Fitting a minibinder around a tryptophan on a Streptomyces crystallin domain

A tryptophan on a beta strand is the landmark of this binding site, with tyrosines, a proline and an isoleucine in the loops nearby. The target is a Streptomyces killer toxin-like beta/gamma crystallin domain-containing protein, and the binder is a 66-residue minibinder that meets it with two helices. All structures and outcomes here are computed from models of the interface, not measured.

Target sequence: MRRIASAGSALAITATALVGLGAAAPTASAADACYGGAGSYDVQGYYAPEGRDWYFKTSTNCRDINVKVDTSQSIQVCFYKRTDYTLINCNGYKWVEAGQWKVLAFNVQDNQIYKLNFPIGYRHTGVVAD

Starting binder: VAKNSEADEAELDRSNEKNEAAINRLAKQFFESTDPETRARIERELIRVQASHAEWVRDWKRRVAA

In silico complex, binder last:
């Protein structure tokens, strides 16, 4: 039975994983929503995004903060307060294998600002799904 | 993925945990230090530790694929 997002554009609702249409495979659909929204970074130094005033912000697309890097390395996530941009904490470095998605932070709140932090200040390239 | 034995995956987990502990300790020292020479020395060690672990993981992959 075809069950399409019904009313008009229902854009957020047509994220059919919300309604569990028929034989919908929530895992596959959830993965598409999360990883499909991934953004790239290409920075030099200890943080992504680069610059004092720039932050990543978690979305409703992913439950976790996920990264896929071009070179195997250690990475951690540092969280900041949205009200005054002060550091809350960093969650500790994790080993990330190049070319594979890795969860860097589990069960993050939506609209949380953060940076990736690198222990070595060379060029870092990869993608983030949050 | 369930391609590797439980023992092989546990070995990898232990090695990753040791590497993560070393990186966390060295990075803390690096970011807390204000002395340029000390920072340079620690960063060289971070580079060496990270490269060594990448090589170890590469070798582990070969062993378990054999």
């Amino acid at each position: 039975m075809r069950r399409i997002a019904s009313a008009g554009s229902a854009l957020a609702i047509t994220a059919t994983a919300l309604v569990g249409l028929g034989a919908a495979a929530p895992t596959a659909s959830a993965a598409d929503a999360c990883y499909g929204g991934a953004g790239s970074y290409d920075v030099q130094g200890y943080y992504a995004p680069e610059g004092r005033d720039w932050y990543f912000k978690t979305s409703t697309n992913c439950r976790d903060i996920n990264v896929k890097v071009d070179t195997s390395q250690s990475i951690q996530v540092c969280f900041y307060k949205r009200t005054d941009y002060t550091l809350i904490n960093c969650n500790g470095y994790k080993w990330v294998e190049a070319g594979q998605w890795k969860v860097l932070a589990f069960n993050v709140q939506d609209n949380q600002i953060y940076k990736l932090n690198f222990p070595i200040g060379y060029r870092h390239t990869g993608v983030v799904a949050d | 993925v369930a391609k590797n034995s439980e023992a092989d995956e546990a070995e990898l987990d232990r090695s990753n945990e040791k590497n993560e502990a070393a990186i966390n300790r060295l990075a803390k020292q690096f970011f807390e230090s204000t002395d340029p020479e000390t920072r340079a020395r620690i960063e060289r060690e971070l580079i060496r530790v990270q490269a060594s672990h990448a090589e170890w993981v590469r070798d582990w992959k070969r062993r378990v694929a054999a």

At the start, binder Asn16, Gln50, His53 and Ala54 surround target Trp95. The first helix also lies along target Tyr93 and Lys94, while the second covers Pro119 and Ile120. Each round makes substitutions in the reference, the best binder so far.

1. What happens on changing glutamate 20 to aspartate and leucine 46 to isoleucine? Prediction: The variant scores far below the reference and is dropped. Binder Glu20 rests against target Lys94 and hydrogen-bonds to the Trp95 backbone, while binder Leu46 covers target Pro119 and Ile120. One substitution shortens a side chain and the other moves a branch point, but the variant has no reliable modelled placement to show which matters.

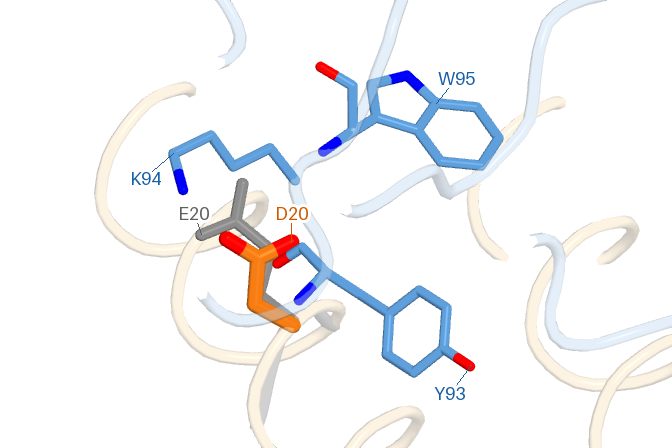
Glutamate 20 to aspartate, overlaid on the earlier pose, with the old side chain gray, the new one orange and target Tyr93, Lys94 and Trp95 blue. These views use one predicted model apiece and draw its polar contacts as dashes; a bond that most other predictions lack is treated as absent in the text.

2. How does the binder fare with isoleucine 23 to methionine and threonine 38 to glutamate? Prediction: Predicted affinity rises, and this becomes the reference. Binder Met23 keeps isoleucine's contacts with target Ser74, Tyr93 and Pro119, and position 38 has no lasting contact either way. Binder Glu43 lets go of target Ile120 and Gly121, and binder Val57 of target Glu97, so the contacts do not explain the gain.

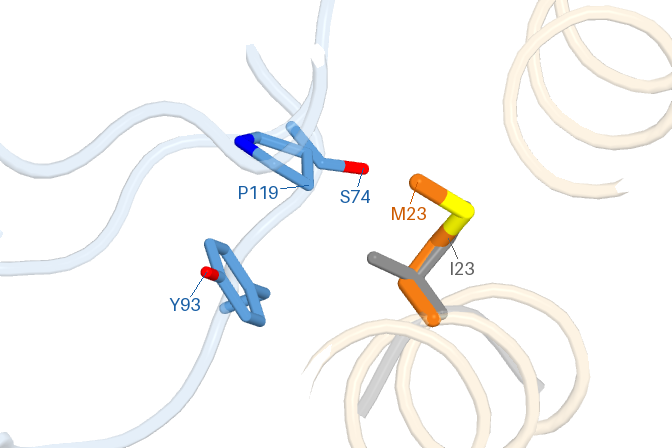
Isoleucine 23 to methionine beside target Ser74, Tyr93 and Pro119.

3. What about alanine 27 to isoleucine, glutamate 43 to valine and alanine 54 to serine? Prediction: By the score, this design is far inferior, and the reference stands. The alanines sit against target Tyr93 and Trp95, and binder Glu43 hydrogen-bonds to target Tyr46. Valine's side chain cannot make that bond, though the variant's placement is too uncertain to assign blame.

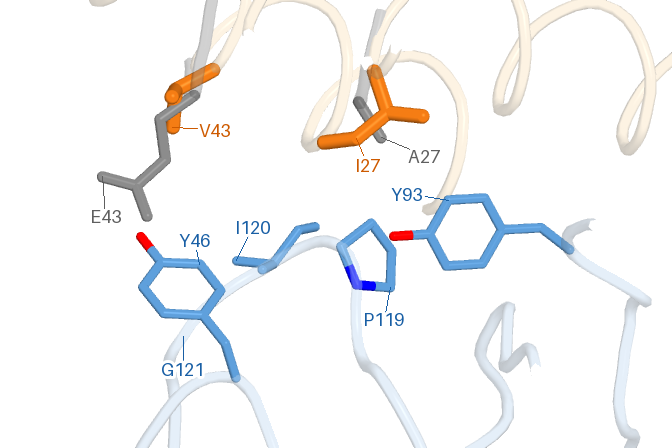
Glutamate 43 to valine and alanine 27 to isoleucine near target Tyr46, Tyr93 and Ile120.

4. What follows from glutamate 20 to aspartate with glutamate 37 to lysine? Prediction: Predicted affinity falls sharply, and neither is kept. No dependable complex emerges. Binder Glu37 has no stable target partner, so aspartate's shorter reach toward target Lys94 and Trp95 is a suspect in this background, but the charge reversal could also contribute.

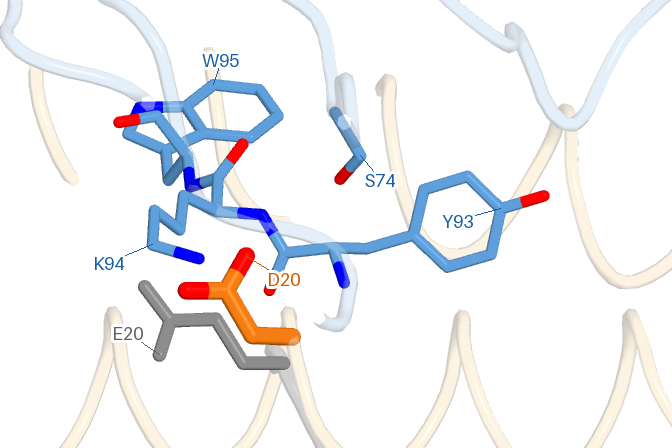
Glutamate 20 to aspartate, overlaid on the earlier pose near target Tyr93, Lys94 and Trp95.

5. How do glutamate 20 to asparagine, alanine 27 to tyrosine and glutamine 50 to leucine compare? Prediction: Together they score far below the reference. Binder Asn20 and Tyr27 preserve their predecessors' contacts. Binder Leu50 still touches target Trp95 and Ile120, but loses Gln73 and the hydrogen bonds to Tyr122 and the Ser74 backbone. Replacing glutamine's amide with hydrocarbon is the likeliest cost, as it may leave these polar groups without a partner.

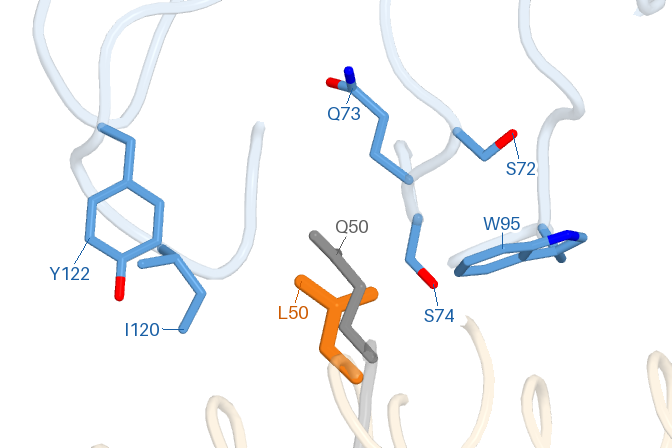
Glutamine 50 to leucine among target Gln73, Ser74, Trp95, Ile120 and Tyr122.

6. What comes of glutamate 20 to lysine, methionine 23 to isoleucine and phenylalanine 30 to methionine? Prediction: The result is much inferior by the score and is set aside. The binder cannot be placed with confidence. Its Lys20 would bring a positive charge beside target Lys94, and its Met30 lacks the ring that lay against target Tyr46. Either could hurt.

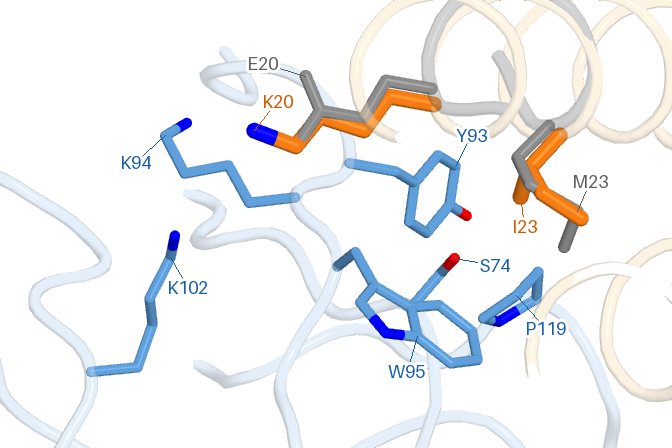
Glutamate 20 to lysine and methionine 23 to isoleucine, overlaid on the earlier pose near target Tyr93, Lys94, Trp95 and Pro119.

7. What is the effect of asparagine 24 to phenylalanine and leucine 46 to tyrosine? Prediction: A steep fall in predicted affinity leaves the reference in place. Phenylalanine cannot reproduce the hydrogen bond from binder Asn24 to the target Tyr93 backbone, and tyrosine may be too bulky for leucine's place against target Pro119 and Ile120. Both are inferences, since the model finds no convincing arrangement.

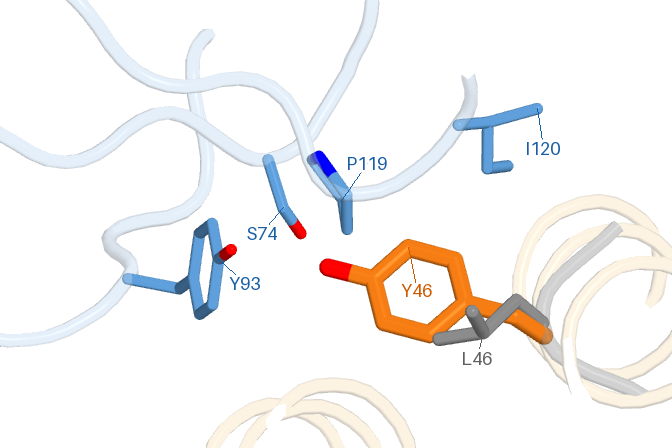
Leucine 46 to tyrosine, overlaid on the earlier pose by target Pro119 and Ile120.

8. Where do glutamate 43 to arginine and lysine 61 to proline lead? Prediction: This pair scores far below the reference. Binder Arg43 leans on target Tyr46 in place of glutamate's hydrogen bond. Binder Pro61 gives up the salt bridge to target Glu97, and proline also tends to disrupt helices. That might explain why binder Gln50 slips from target Trp95 and binder Met23 from target Ser74.

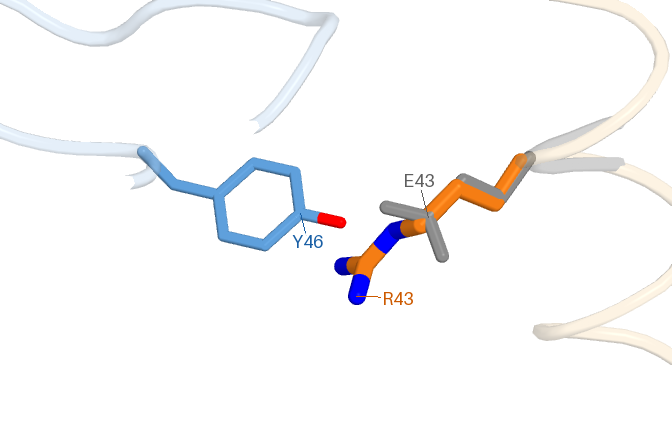
Glutamate 43 to arginine beside target Tyr46, with the old binder overlaid on the new pose.

9. What happens with phenylalanine 30 to tyrosine, alanine 54 to valine and lysine 61 to glutamate? Prediction: Predicted affinity falls a long way, and the reference holds. Binder Val54 still meets target Trp95, but binder Tyr30 loses steady contact with target Tyr46. Binder Glu61 puts a negative charge near target Glu97, plausibly turning an attraction into a repulsion.

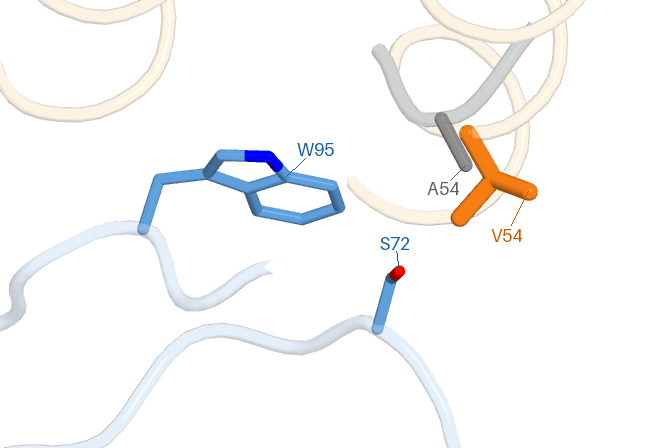
Alanine 54 to valine next to target Ser72 and Trp95.

10. How about methionine 23 to isoleucine, glutamate 38 to threonine and glutamate 43 to arginine? Prediction: The variant is superior by the score and becomes the reference. Binder Ile23 retains target Ser74, Tyr93 and Pro119, while Thr38 stays off the interface. Binder Arg43 only grazes target Ile120 and lacks glutamate's bond to target Tyr46, so the contacts offer no clear reason. Still, two substitutions are reversions, leaving Arg43 as the sole difference from the lower-scoring start. That credits arginine and points to proline as the problem in round 8.

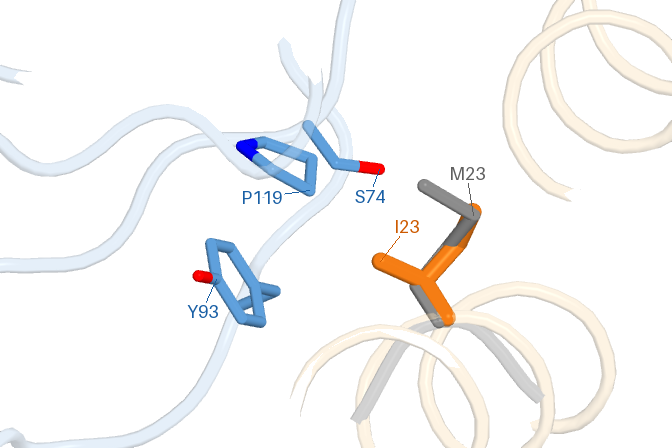
Methionine 23 to isoleucine against target Ser74, Tyr93 and Pro119.

11. What do alanine 10 to arginine, glutamate 20 to aspartate and glutamine 50 to arginine bring? Prediction: They score far below the new reference and are discarded. No trustworthy pose is found. Binder Ala10 has no regular target contact, and Asp20 shortens the link to target Trp95. Arginine may be too long to reproduce binder Gln50's hydrogen bonds with target Ser74 and Tyr122.

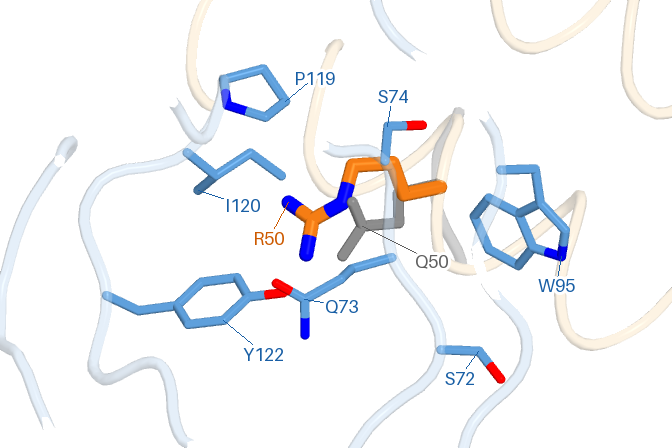
Glutamine 50 to arginine, overlaid on the earlier pose among target Ser74, Trp95, Ile120 and Tyr122.

12. What results from phenylalanine 30 to leucine, isoleucine 47 to asparagine and alanine 54 to tyrosine? Prediction: The score marks this design as far inferior to the reference. Binder Tyr54 reaches target Ser72 as well as Trp95, and some contacts form elsewhere. However, binder positions 30 and 31 leave target Tyr46, and binder Ile23 leaves target Ser74. Target Ile120 loses binder Leu46 and now faces a polar Asn47, so poorer hydrophobic packing may outweigh the additions.

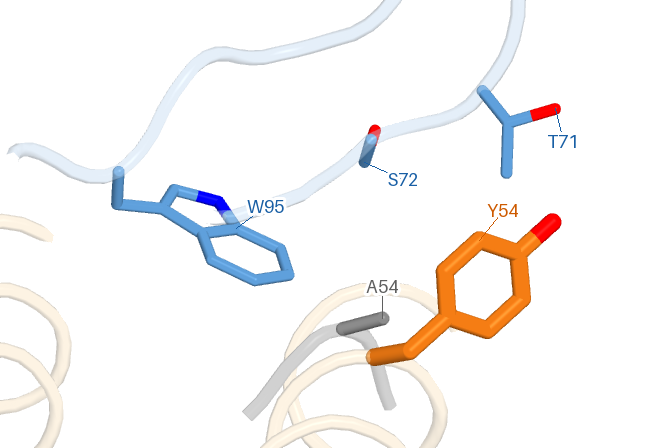
Alanine 54 to tyrosine near target Thr71, Ser72 and Trp95.

13. How does the first helix take isoleucine 23 to tryptophan, asparagine 24 to methionine and alanine 27 to tyrosine? Prediction: Predicted affinity falls heavily, and none is carried forward. All three original residues touch target Tyr93, whereas the variant has no well-defined placement. Two large rings could crowd that patch, and methionine lacks the amide that bonded to the target backbone.

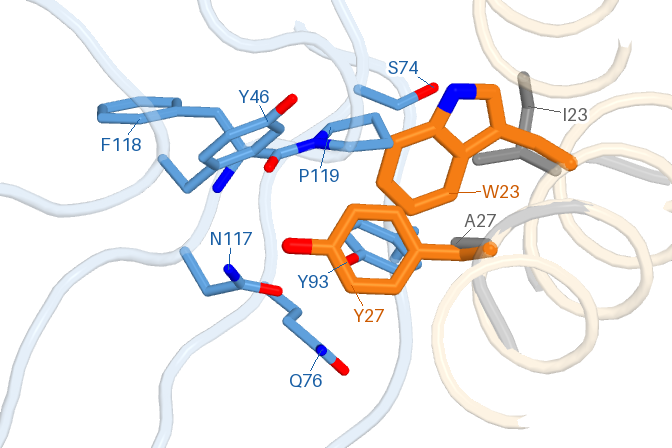
Alanine 27 to tyrosine and isoleucine 23 to tryptophan, overlaid on the earlier pose near target Ser74, Tyr93 and Pro119.

14. What about isoleucine 23 to lysine, phenylalanine 30 to leucine and lysine 61 to arginine? Prediction: The reference stays, as the variant scores far below it. Its position on the target is unresolved. Binder Arg61 could in principle still pair with target Glu97, so a charge against target Tyr93 and Pro119, or the missing ring beside target Tyr46, seems a likelier cause.

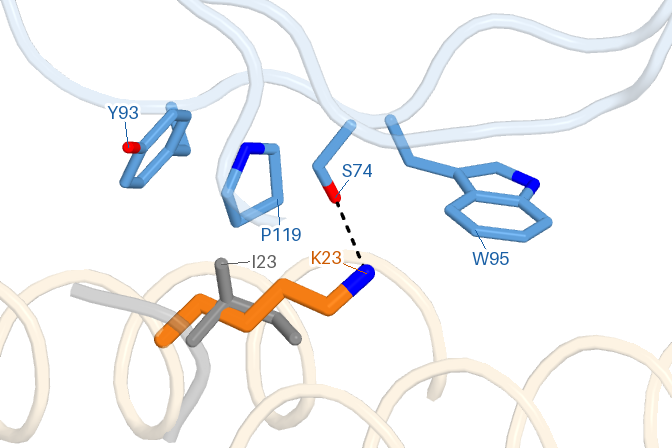
Isoleucine 23 to lysine amid target Ser74, Tyr93, Trp95 and Pro119.

15. What follows from isoleucine 23 to phenylalanine, alanine 27 to tryptophan and arginine 43 to methionine? Prediction: This combination is greatly inferior by the score and is dropped. Binder Phe23 keeps isoleucine's partners, Trp27 adds target Tyr46, Asn117 and Pro119, and binder Met43 touches target Tyr46 and Ile120. Meanwhile, binder Phe31 loses target Tyr46 and binder Leu46 loses target Pro119. The rings may displace existing packing, and removing arginine may cost something too.

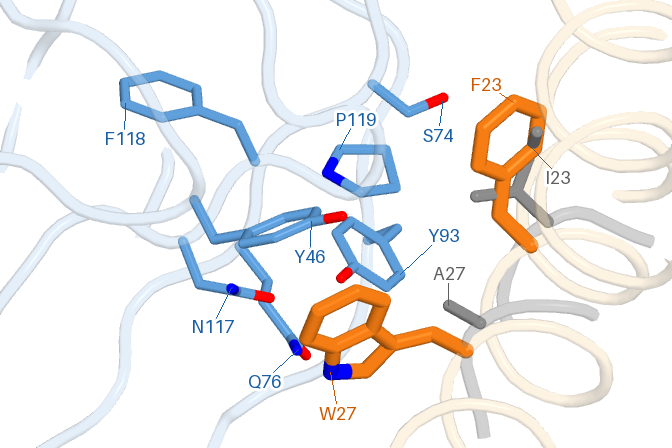
Alanine 27 to tryptophan and isoleucine 23 to phenylalanine by target Tyr46, Tyr93, Asn117 and Pro119.

16. How do glutamate 20 to aspartate, isoleucine 23 to methionine and leucine 46 to isoleucine fare? Prediction: Predicted affinity rises, and all three are kept. Each retains its predecessor's contacts, including position 20's hydrogen bond to the target Trp95 backbone. Binder Arg43 now lies against target Tyr46 and hydrogen-bonds to it, while binder Phe30 and Phe31 lose that tyrosine. Asp20 and Ile46 scored very poorly together in round 1, so their effect appears to depend on Met23, Arg43 or both.

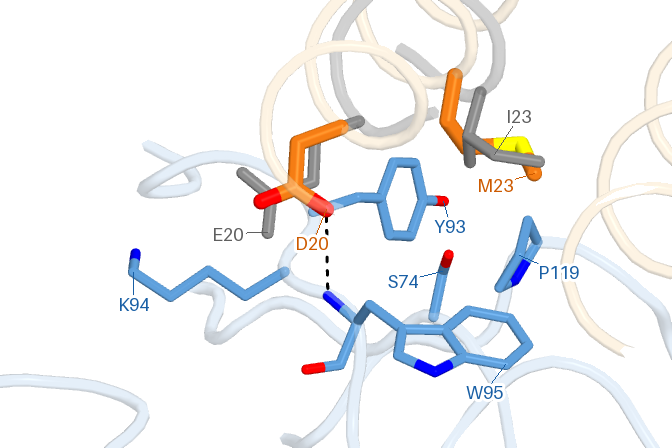
Isoleucine 23 to methionine and glutamate 20 to aspartate beside target Ser74, Tyr93, Lys94, Trp95 and Pro119.

The round 16 design is the best overall, scoring far above the start with a confidently predicted interface. It carries four substitutions: glutamate 20 to aspartate, isoleucine 23 to methionine, glutamate 43 to arginine and leucine 46 to isoleucine.

Final binder: VAKNSEADEAELDRSNEKNDAAMNRLAKQFFESTDPETRARIRREIIRVQASHAEWVRDWKRRVAA

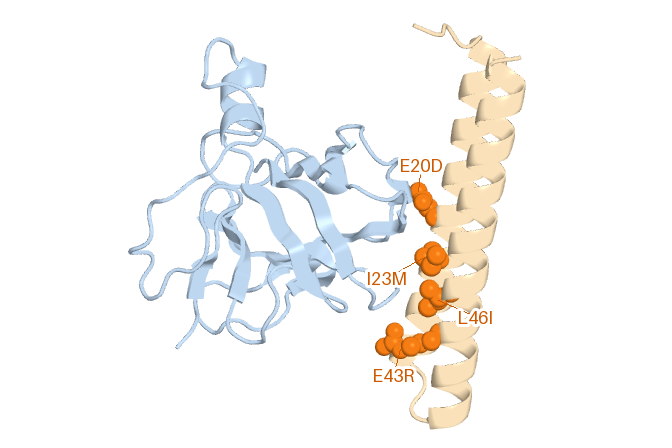
The whole final complex, with the target pale blue, the binder pale orange and side chains that differ from the start as orange spheres.

What does this target want from a binder? The predictions favor polar side chains that hydrogen-bond to its backbone: aspartate or glutamate at binder position 20 for target Trp95, asparagine at 24 for target Tyr93, and glutamine at 50 for target Ser74, with a further bond to Tyr122. They also favor medium-sized aliphatic residues at binder positions 23, 46 and 47, covering target Tyr93, Pro119 and Ile120.

The higher-scoring designs all keep binder Ala27 against target Tyr93, and binder Asn16, His53 and Ala54 around target Trp95. At the edges, the predictions prefer binder Arg43 near target Tyr46 and a positive charge, Lys61, opposite target Glu97.

The things to avoid are less certain, because each was tried alongside other substitutions. They include large rings at binder positions 23, 24, 27, 46 and 54, lysine at 20 or 23, loss of the amide at 24 or 50, and proline or an acid at 61. Even conservative substitutions are best judged in combination, since the same pair can accompany a fall in predicted affinity in one background and a rise in another.